Shaping a minibinder against FlhE

This site on the flagellar protein FlhE, from Alcaligenes, poses a problem of mixed chemistry. Its strands carry isoleucine and tryptophan side chains, while nearby lie positive charges, small polar groups and loops containing glycine. A binder has to cover the greasy surface without stranding the polar groups, which give up hydrogen bonds to water when they are buried.

The target sequence is: MGHRASLAWDGEQLSQAITTSSPRTQQRFMPPESIRSQARALGKVEVSYDHNGRAILKSRLCLQGGACVDMNGSVLSTRAFAGQDARHGFVLEHDVWSWAGSTEAVRVRASIRVNYQR

The starting design, a helical minibinder of 68 residues, is: SDIYKKALEDTFKAFGMSEKTAKEYLDAIIKKIKGAKDKDKAKKDFVKRYTKFMSEENKKGFAKNNIQ

Predicted structure:
Amino acid sequence: MGHRASLAWDGEQLSQAITTSSPRTQQRFMPPESIRSQARALGKVEVSYDHNGRAILKSRLCLQGGACVDMNGSVLSTRAFAGQDARHGFVLEHDVWSWAGSTEAVRVRASIRVNYQR
Amino acid sequence: SDIYKKALEDTFKAFGMSEKTAKEYLDAIIKKIKGAKDKDKAKKDFVKRYTKFMSEENKKGFAKNNIQ
Repeated sequence: MGHRASLAWDGEQLSQAITTSSPRTQQRFMPPESIRSQARALGKVEVSYDHNGRAILKSRLCLQGGACVDMNGSVLSTRAFAGQDARHGFVLEHDVWSWAGSTEAVRVRASIRVNYQR
Repeated sequence: SDIYKKALEDTFKAFGMSEKTAKEYLDAIIKKIKGAKDKDKAKKDFVKRYTKFMSEENKKGFAKNNIQ
């Protein structure tokens, strides 16, 4: 059986300053053009974030214009989007559950890795 | 107790805080409780709210949120 190079891309984003609990802060990840042109179905998606704020974030990863997967903590590895169109982007959304008296804005650094099926 | 403090700090780190930020967040929560007019009620309210939060997160599914 022949091997084929796995298709994947990585993204990283630093959020805008989060100073209020509403509206949700969004970080958008779009596939590069080289990926969009290949018409491959999505496979496993991995996302993680960290932040510098004195707040707990409730986060979810959404397919652009589609379904969302809730995160339990700051790391998610999921196949919930498997089989869907390779051209979709993703939105990581954050709600602030709790602030602990800090006046400094929260900034989130998020990383995503999107894998594709053959 | 110190057991609760460590468990809370580990949870905060699993939600994306550094170790330093997690300790500062917890210290701020403790300060709020100590400054309350009814400290026992403030502590119980925090524990209830936090316990409900974690129960809901556990029901939703699983990411590796307890790795330091």

Every structure and outcome here is a computer model's prediction, with no laboratory measurement behind it. The mutants form a ranked series, each built on the best design so far and compared with it. Substitutions always refer to the binder.

1. If A14K is made, the binder is predicted to bind far better than the starting design. In the first helix, Ala14 uses only its backbone, hydrogen bonding to target Ser74. Lysine keeps those bonds, lies against target Asn72 and Gly73, and hydrogen bonds to Asn72. Its longer reach probably explains the gain, although neighboring contacts also shift. A14K is carried forward.

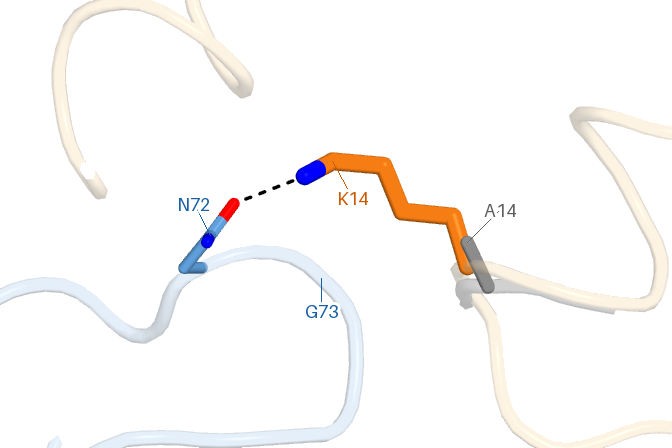
A14K beside target Asn72 and Gly73, with the old side chain gray, the new one orange and target residues blue. In every panel, a dashed line is a polar contact in that particular model; the text counts only contacts that most of the models share.

2. The T21N and K52E mutant is predicted to associate about as readily as the best design so far. In the second helix, Asn21 touches target Gly53 and Arg54 as threonine does, and keeps a hydrogen bond to target Asn52, made to its backbone. Binder position 52, in a loop, finds no lasting partner as lysine or glutamate. The pair is set aside.

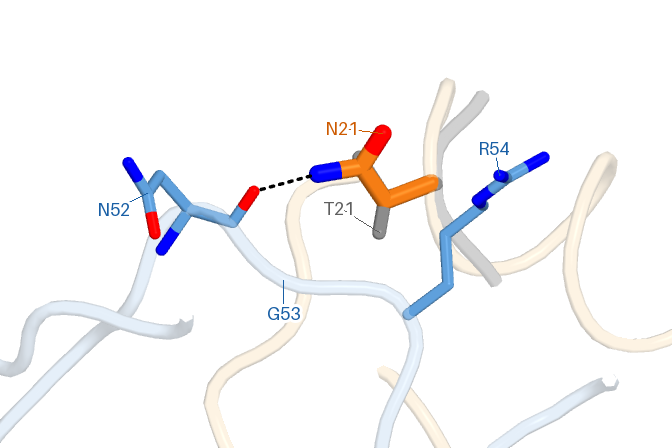
T21N with target Asn52, Gly53 and Arg54.

3. Swapping in T21N, Y25H and Q68N is expected to leave a weaker binder. Tyr25, in the second helix, spans target Arg54, Ala55, Ile56, Ser98 and Ala100. Histidine retains only Arg54 and Ala100, trading a hydrogen bond with Ser98 for one with the Arg54 backbone. The binder's last residue also lets go of target Arg79. The smaller ring is a plausible cause, but it is not tested alone. Nothing is kept.

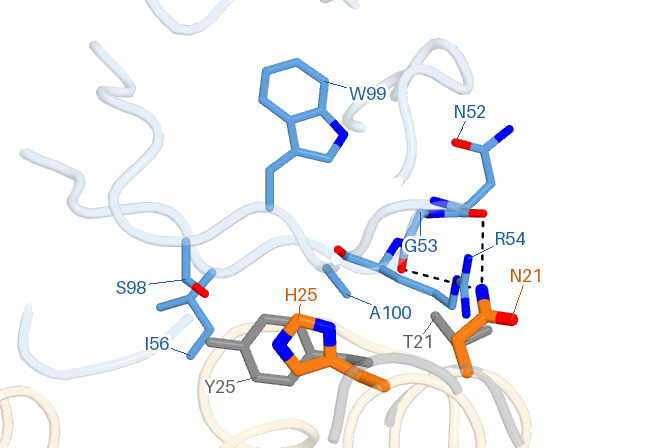
Y25H and T21N with target residues including Asn52, Arg54, Ile56 and Ser98.

4. With T21N, K52E and K59L, the modelled grip on the target tightens. Asn21 hydrogen bonds to the backbone of target Asn52 and Gly53, and binder Glu52 now forms a salt bridge with target Lys58. Only K59L separates this mutant from the second, so it makes the difference in this background. Yet position 59, in the fourth helix, has no stable target contact before or after, suggesting an indirect effect. All three substitutions are carried forward.

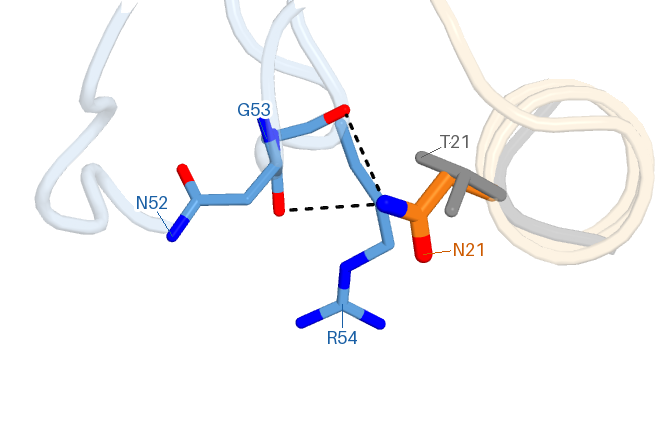
T21N beside target Asn52, Gly53 and Arg54.

5. If F15S, E24S and R49W are made, the binder is predicted to bind far worse. Beforehand, Phe15 rests on target Asn72 and Gly73, Glu24 pairs with target Arg54, and Arg49, in the third helix, lies against target Trp97 and bonds to its backbone. The mutant cannot be placed reliably on the target, so its contacts are unknown and no single substitution can be blamed. It is dropped.

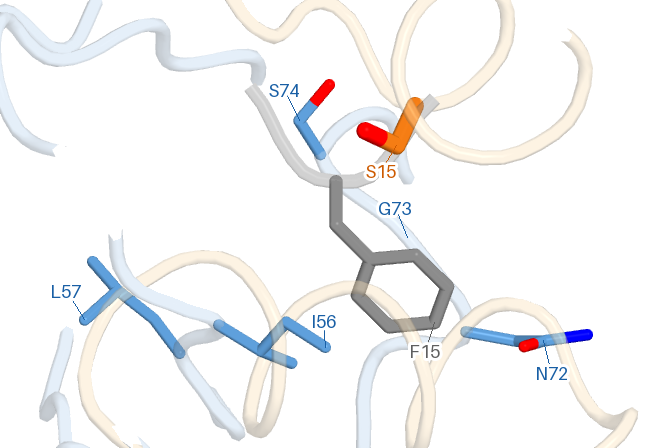
F15S laid onto the earlier design's pose, with target Ile56, Leu57, Asn72, Gly73 and Ser74.

6. The K14S, Y25D and Y50I mutant is computed to associate far less readily. Ser14 keeps the backbone bonds to target Ser74 but no longer reaches Asn72 or Gly73. Asp25 gives up target Ala55, Ile56, Ser98 and Trp99, while Ile50 loses the tyrosine's contacts with target Ile56 and Trp97. Shrinking three side chains probably uncovers too much of the site, and none of the substitutions is retained.

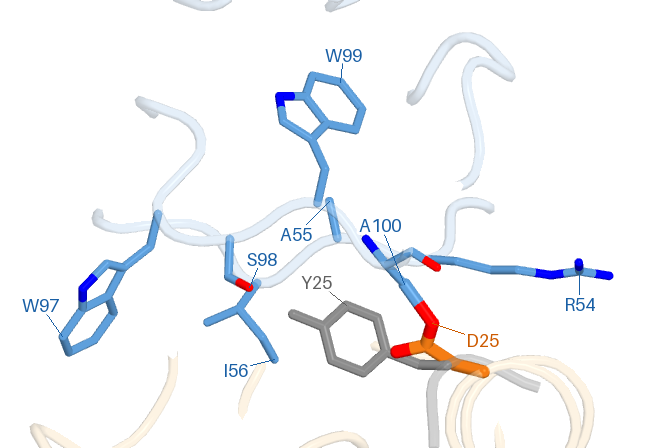
Y25D with target Arg54 to Ile56 and Trp97 to Ala100.

7. Swapping in F12Y gives a weaker binder in the prediction. Phe12, in the first helix, leans on target Ile56, whereas tyrosine holds no consistent contact. The only chemical addition is a hydroxyl, which may be poorly accommodated near a hydrocarbon side chain. New contacts elsewhere, with target His51 and Asn72, do not make up the difference, and F12Y is discarded.

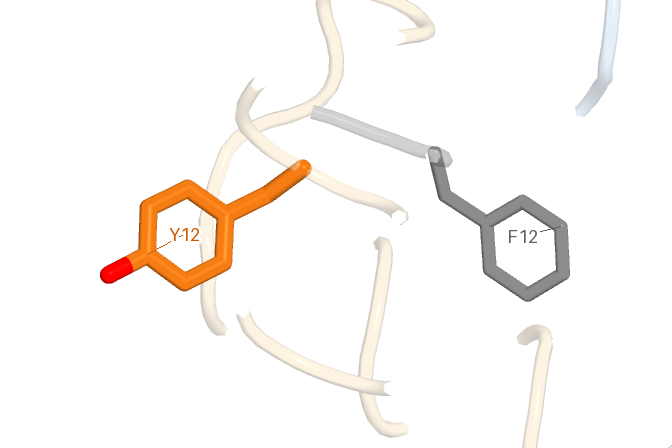
F12Y, with the old binder laid onto the new pose and no target residue close enough to draw.

8. The predicted grip of the R49S mutant loosens. Arginine lies along target Trp97 and hydrogen bonds to its backbone, while serine only grazes that residue. The salt bridge from binder Glu52 to target Lys58 also disappears. Binder position 49 seems to need length as well as a polar tip, so serine is not adopted.

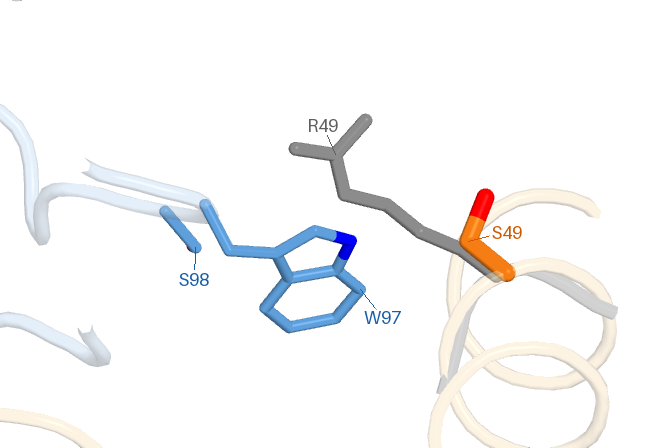
R49S with target Trp97 and Ser98.

9. If F12L and R49K are made, the binder is expected to bind better. Leu12 preserves the nonpolar contact with target Ile56. Lys49 still lies against target Trp97, but hydrogen bonds to Ser98 instead, and binder Glu52 gains a hydrogen bond to Trp97. Both substitutions conserve the general chemistry of their positions, and their contributions cannot be separated. Both are carried forward.

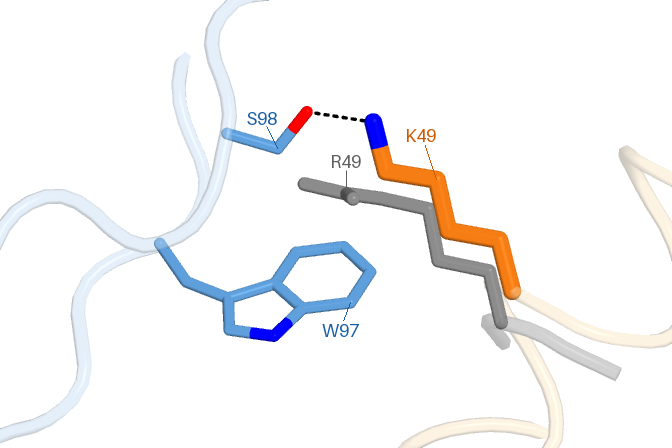
R49K with target Trp97 and Ser98.

10. The F15Y and F53W mutant is predicted to associate far less readily than the best design so far. In the first helix, Tyr15 keeps target Gly73 but loses Asn72. In the binder's loop, Trp53 keeps target Ile56 and Trp97 but loses Lys58. The hydrogen bonds from binder Lys49 and Glu52 also vanish. One or both enlarged side chains may fit poorly, and the phenylalanines stay.

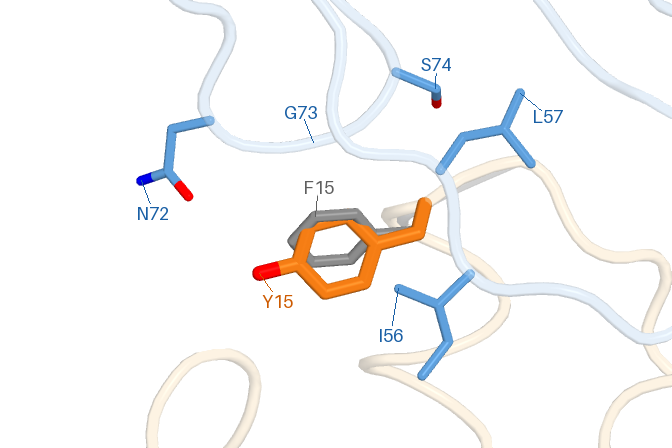
F15Y with target Ile56, Leu57, Asn72, Gly73 and Ser74.

11. Swapping in Y25F is predicted to weaken binding. The ring still covers target Arg54, Ala55, Ile56 and Ala100, but no longer touches Trp99, and binder Lys49 loses its bond to target Ser98. Tyr25 makes no hydrogen bond to the target in the best design so far, so its hydroxyl may help through packing or by organizing its neighbors. Tyrosine stays.

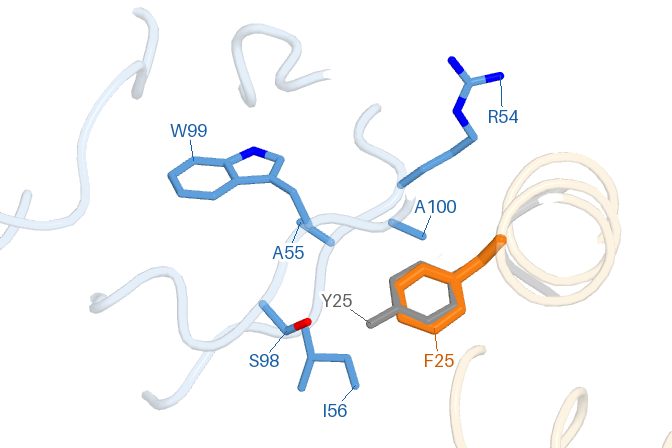
Y25F with target Arg54 to Ile56 and Ser98 to Ala100.

12. The computed grip of the E24L mutant neither tightens nor loosens appreciably. Glu24, in the second helix, both touches target Arg54 and forms a salt bridge with it. Leucine keeps the contact without the charge. The bridge apparently adds little that leucine cannot replace, as is common for ion pairs competing with water. E24L is not taken up.

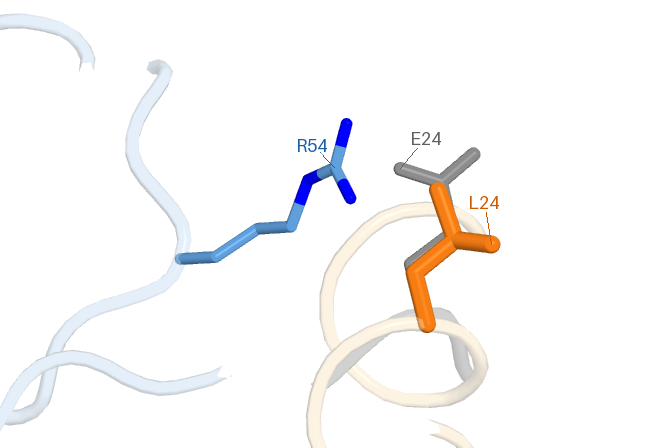
E24L with target Arg54.

13. If F15V and M17W are made, predicted binding is far worse. Val15 only skims the target, losing phenylalanine's seat on target Asn72 and Gly73. In the adjoining binder loop, Trp17 keeps methionine's contacts with target Arg54, Ala55 and Ile56, and adds His51, Ala100 and a bond to the Ala55 backbone. However, binder Lys14, Asn21 and Tyr25 each lose contact. The missing ring, crowding by tryptophan, or both could be responsible. Neither substitution is kept.

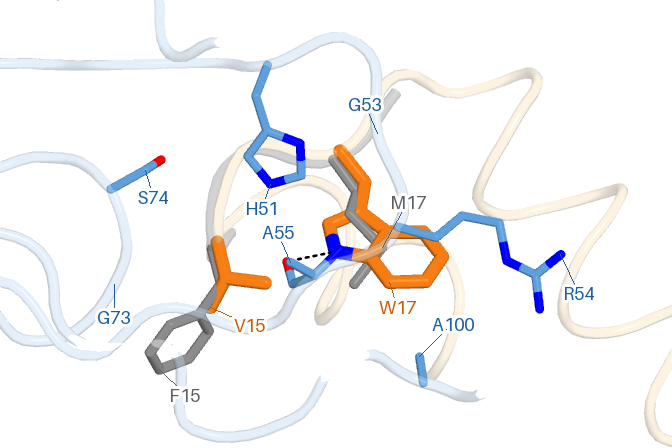
M17W and F15V with target residues including His51, Arg54, Ala55 and Gly73.

14. The Y25Q and E52D mutant is expected to associate far less readily. Of tyrosine's broad footprint, Gln25 retains only target Arg54. Binder Asp52 has glutamate's charge but is one carbon shorter, and it loses both the salt bridge to target Lys58 and the hydrogen bond to target Trp97. Lost ring surface and lost reach are both plausible causes, and the mutant is dropped.

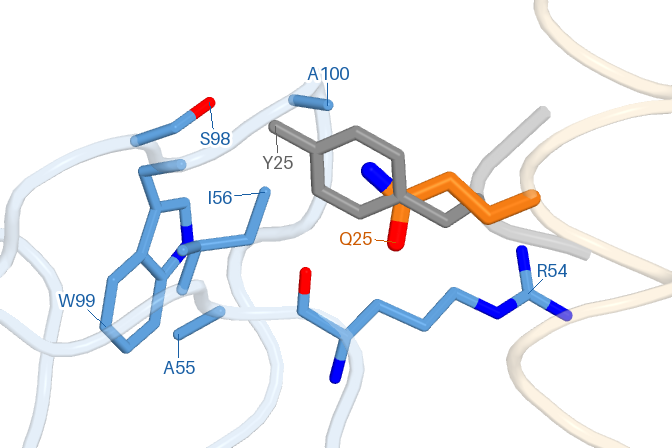
Y25Q with target Arg54 to Ile56 and Ser98 to Ala100.

15. Swapping in K49F and E52R leaves a far weaker binder in the model. Phe49 touches target Ser98 without lysine's hydrogen bond and comes off target Trp97. Arg52 rests against Trp97 but loses both of glutamate's polar interactions, and its positive charge may be unwelcome near target Lys58. Either substitution could account for the decline, and neither is retained.

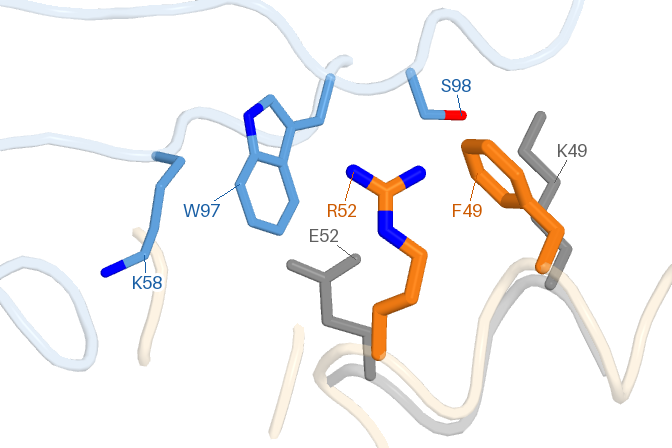
K49F and E52R with target Lys58, Trp97 and Ser98.

16. The modelled grip of the F53Y mutant loosens. Binder Phe53 contacts target Ile56, Lys58 and Trp97, whereas tyrosine keeps only Trp97. As at binder position 12, an added hydroxyl coincides with lost contact to Ile56, suggesting that this patch prefers plain hydrocarbon. New contacts from binder Phe15 and Tyr25 do not compensate, so Phe53 stays.

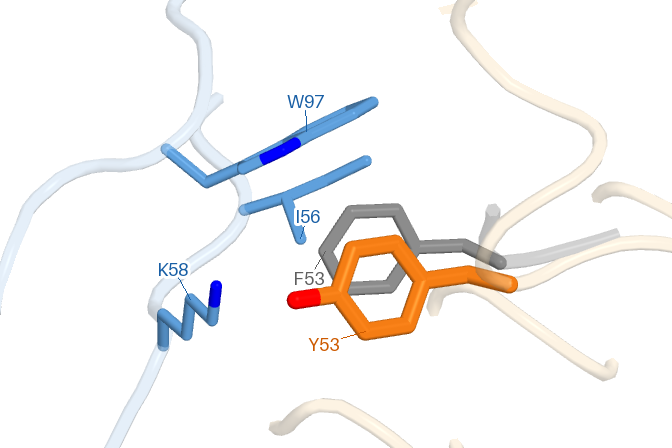
F53Y with target Ile56, Lys58 and Trp97.

17. If K13S is made, the binder is predicted to bind about equally well. Lysine and serine alike merely brush target Ser74. Successive residues in a helix point in different directions, which probably explains why binder position 13 is indifferent to this change while position 14 is sensitive. K13S is not adopted.

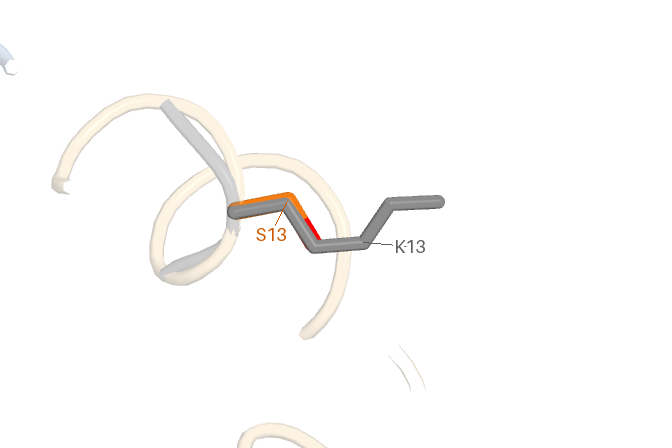
K13S, with no target residue close enough to draw.

The best design overall is mutant 9, which carries F12L, A14K, T21N, R49K, K52E and K59L. It is predicted to bind far better than the start, and its interface is modelled with confidence.

Its sequence is: SDIYKKALEDTLKKFGMSEKNAKEYLDAIIKKIKGAKDKDKAKKDFVKKYTEFMSEENLKGFAKNNIQ

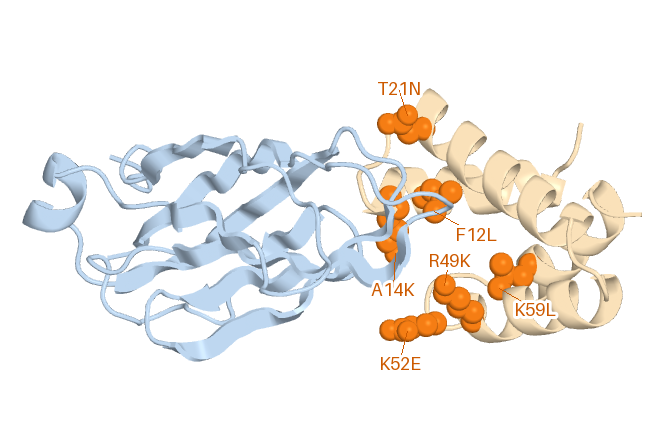
The final complex, with the target pale blue, the binder pale orange and side chains that differ from the start as orange spheres.

The predictions favor a binder that covers target Ile56 and Trp97 with nonpolar surface, supplied here by Leu12, Met17, Tyr50 and Phe53. Beside these, binder position 25 favors tyrosine, which bridges from target Arg54 to Ala100 and outperforms even phenylalanine. Against target Asn72 and Gly73, the preferred pair is a long lysine at binder position 14 and phenylalanine at 15, although Phe15 is only ever replaced alongside other residues. Backbone hydrogen bonds from binder Lys14 and Gly16 to target Ser74 and His51, respectively, complete that side.

Around this core, the predictions favor polar side chains with enough reach: lysine at binder position 49 for target Trp97 and Ser98, and glutamate at 52 for target Lys58 and Trp97. Binder Leu59 appears to help indirectly, while positions 13, 21 and 24 tolerate the substitutions tried. The changes to avoid are tyrosine at binder positions 12 or 53, removal of the hydroxyl at 25, and a short side chain at 49. Less certainly, because the evidence comes from combined substitutions, the predictions also disfavor small polar residues at binder position 25 and a shortened or positively charged side chain at 52.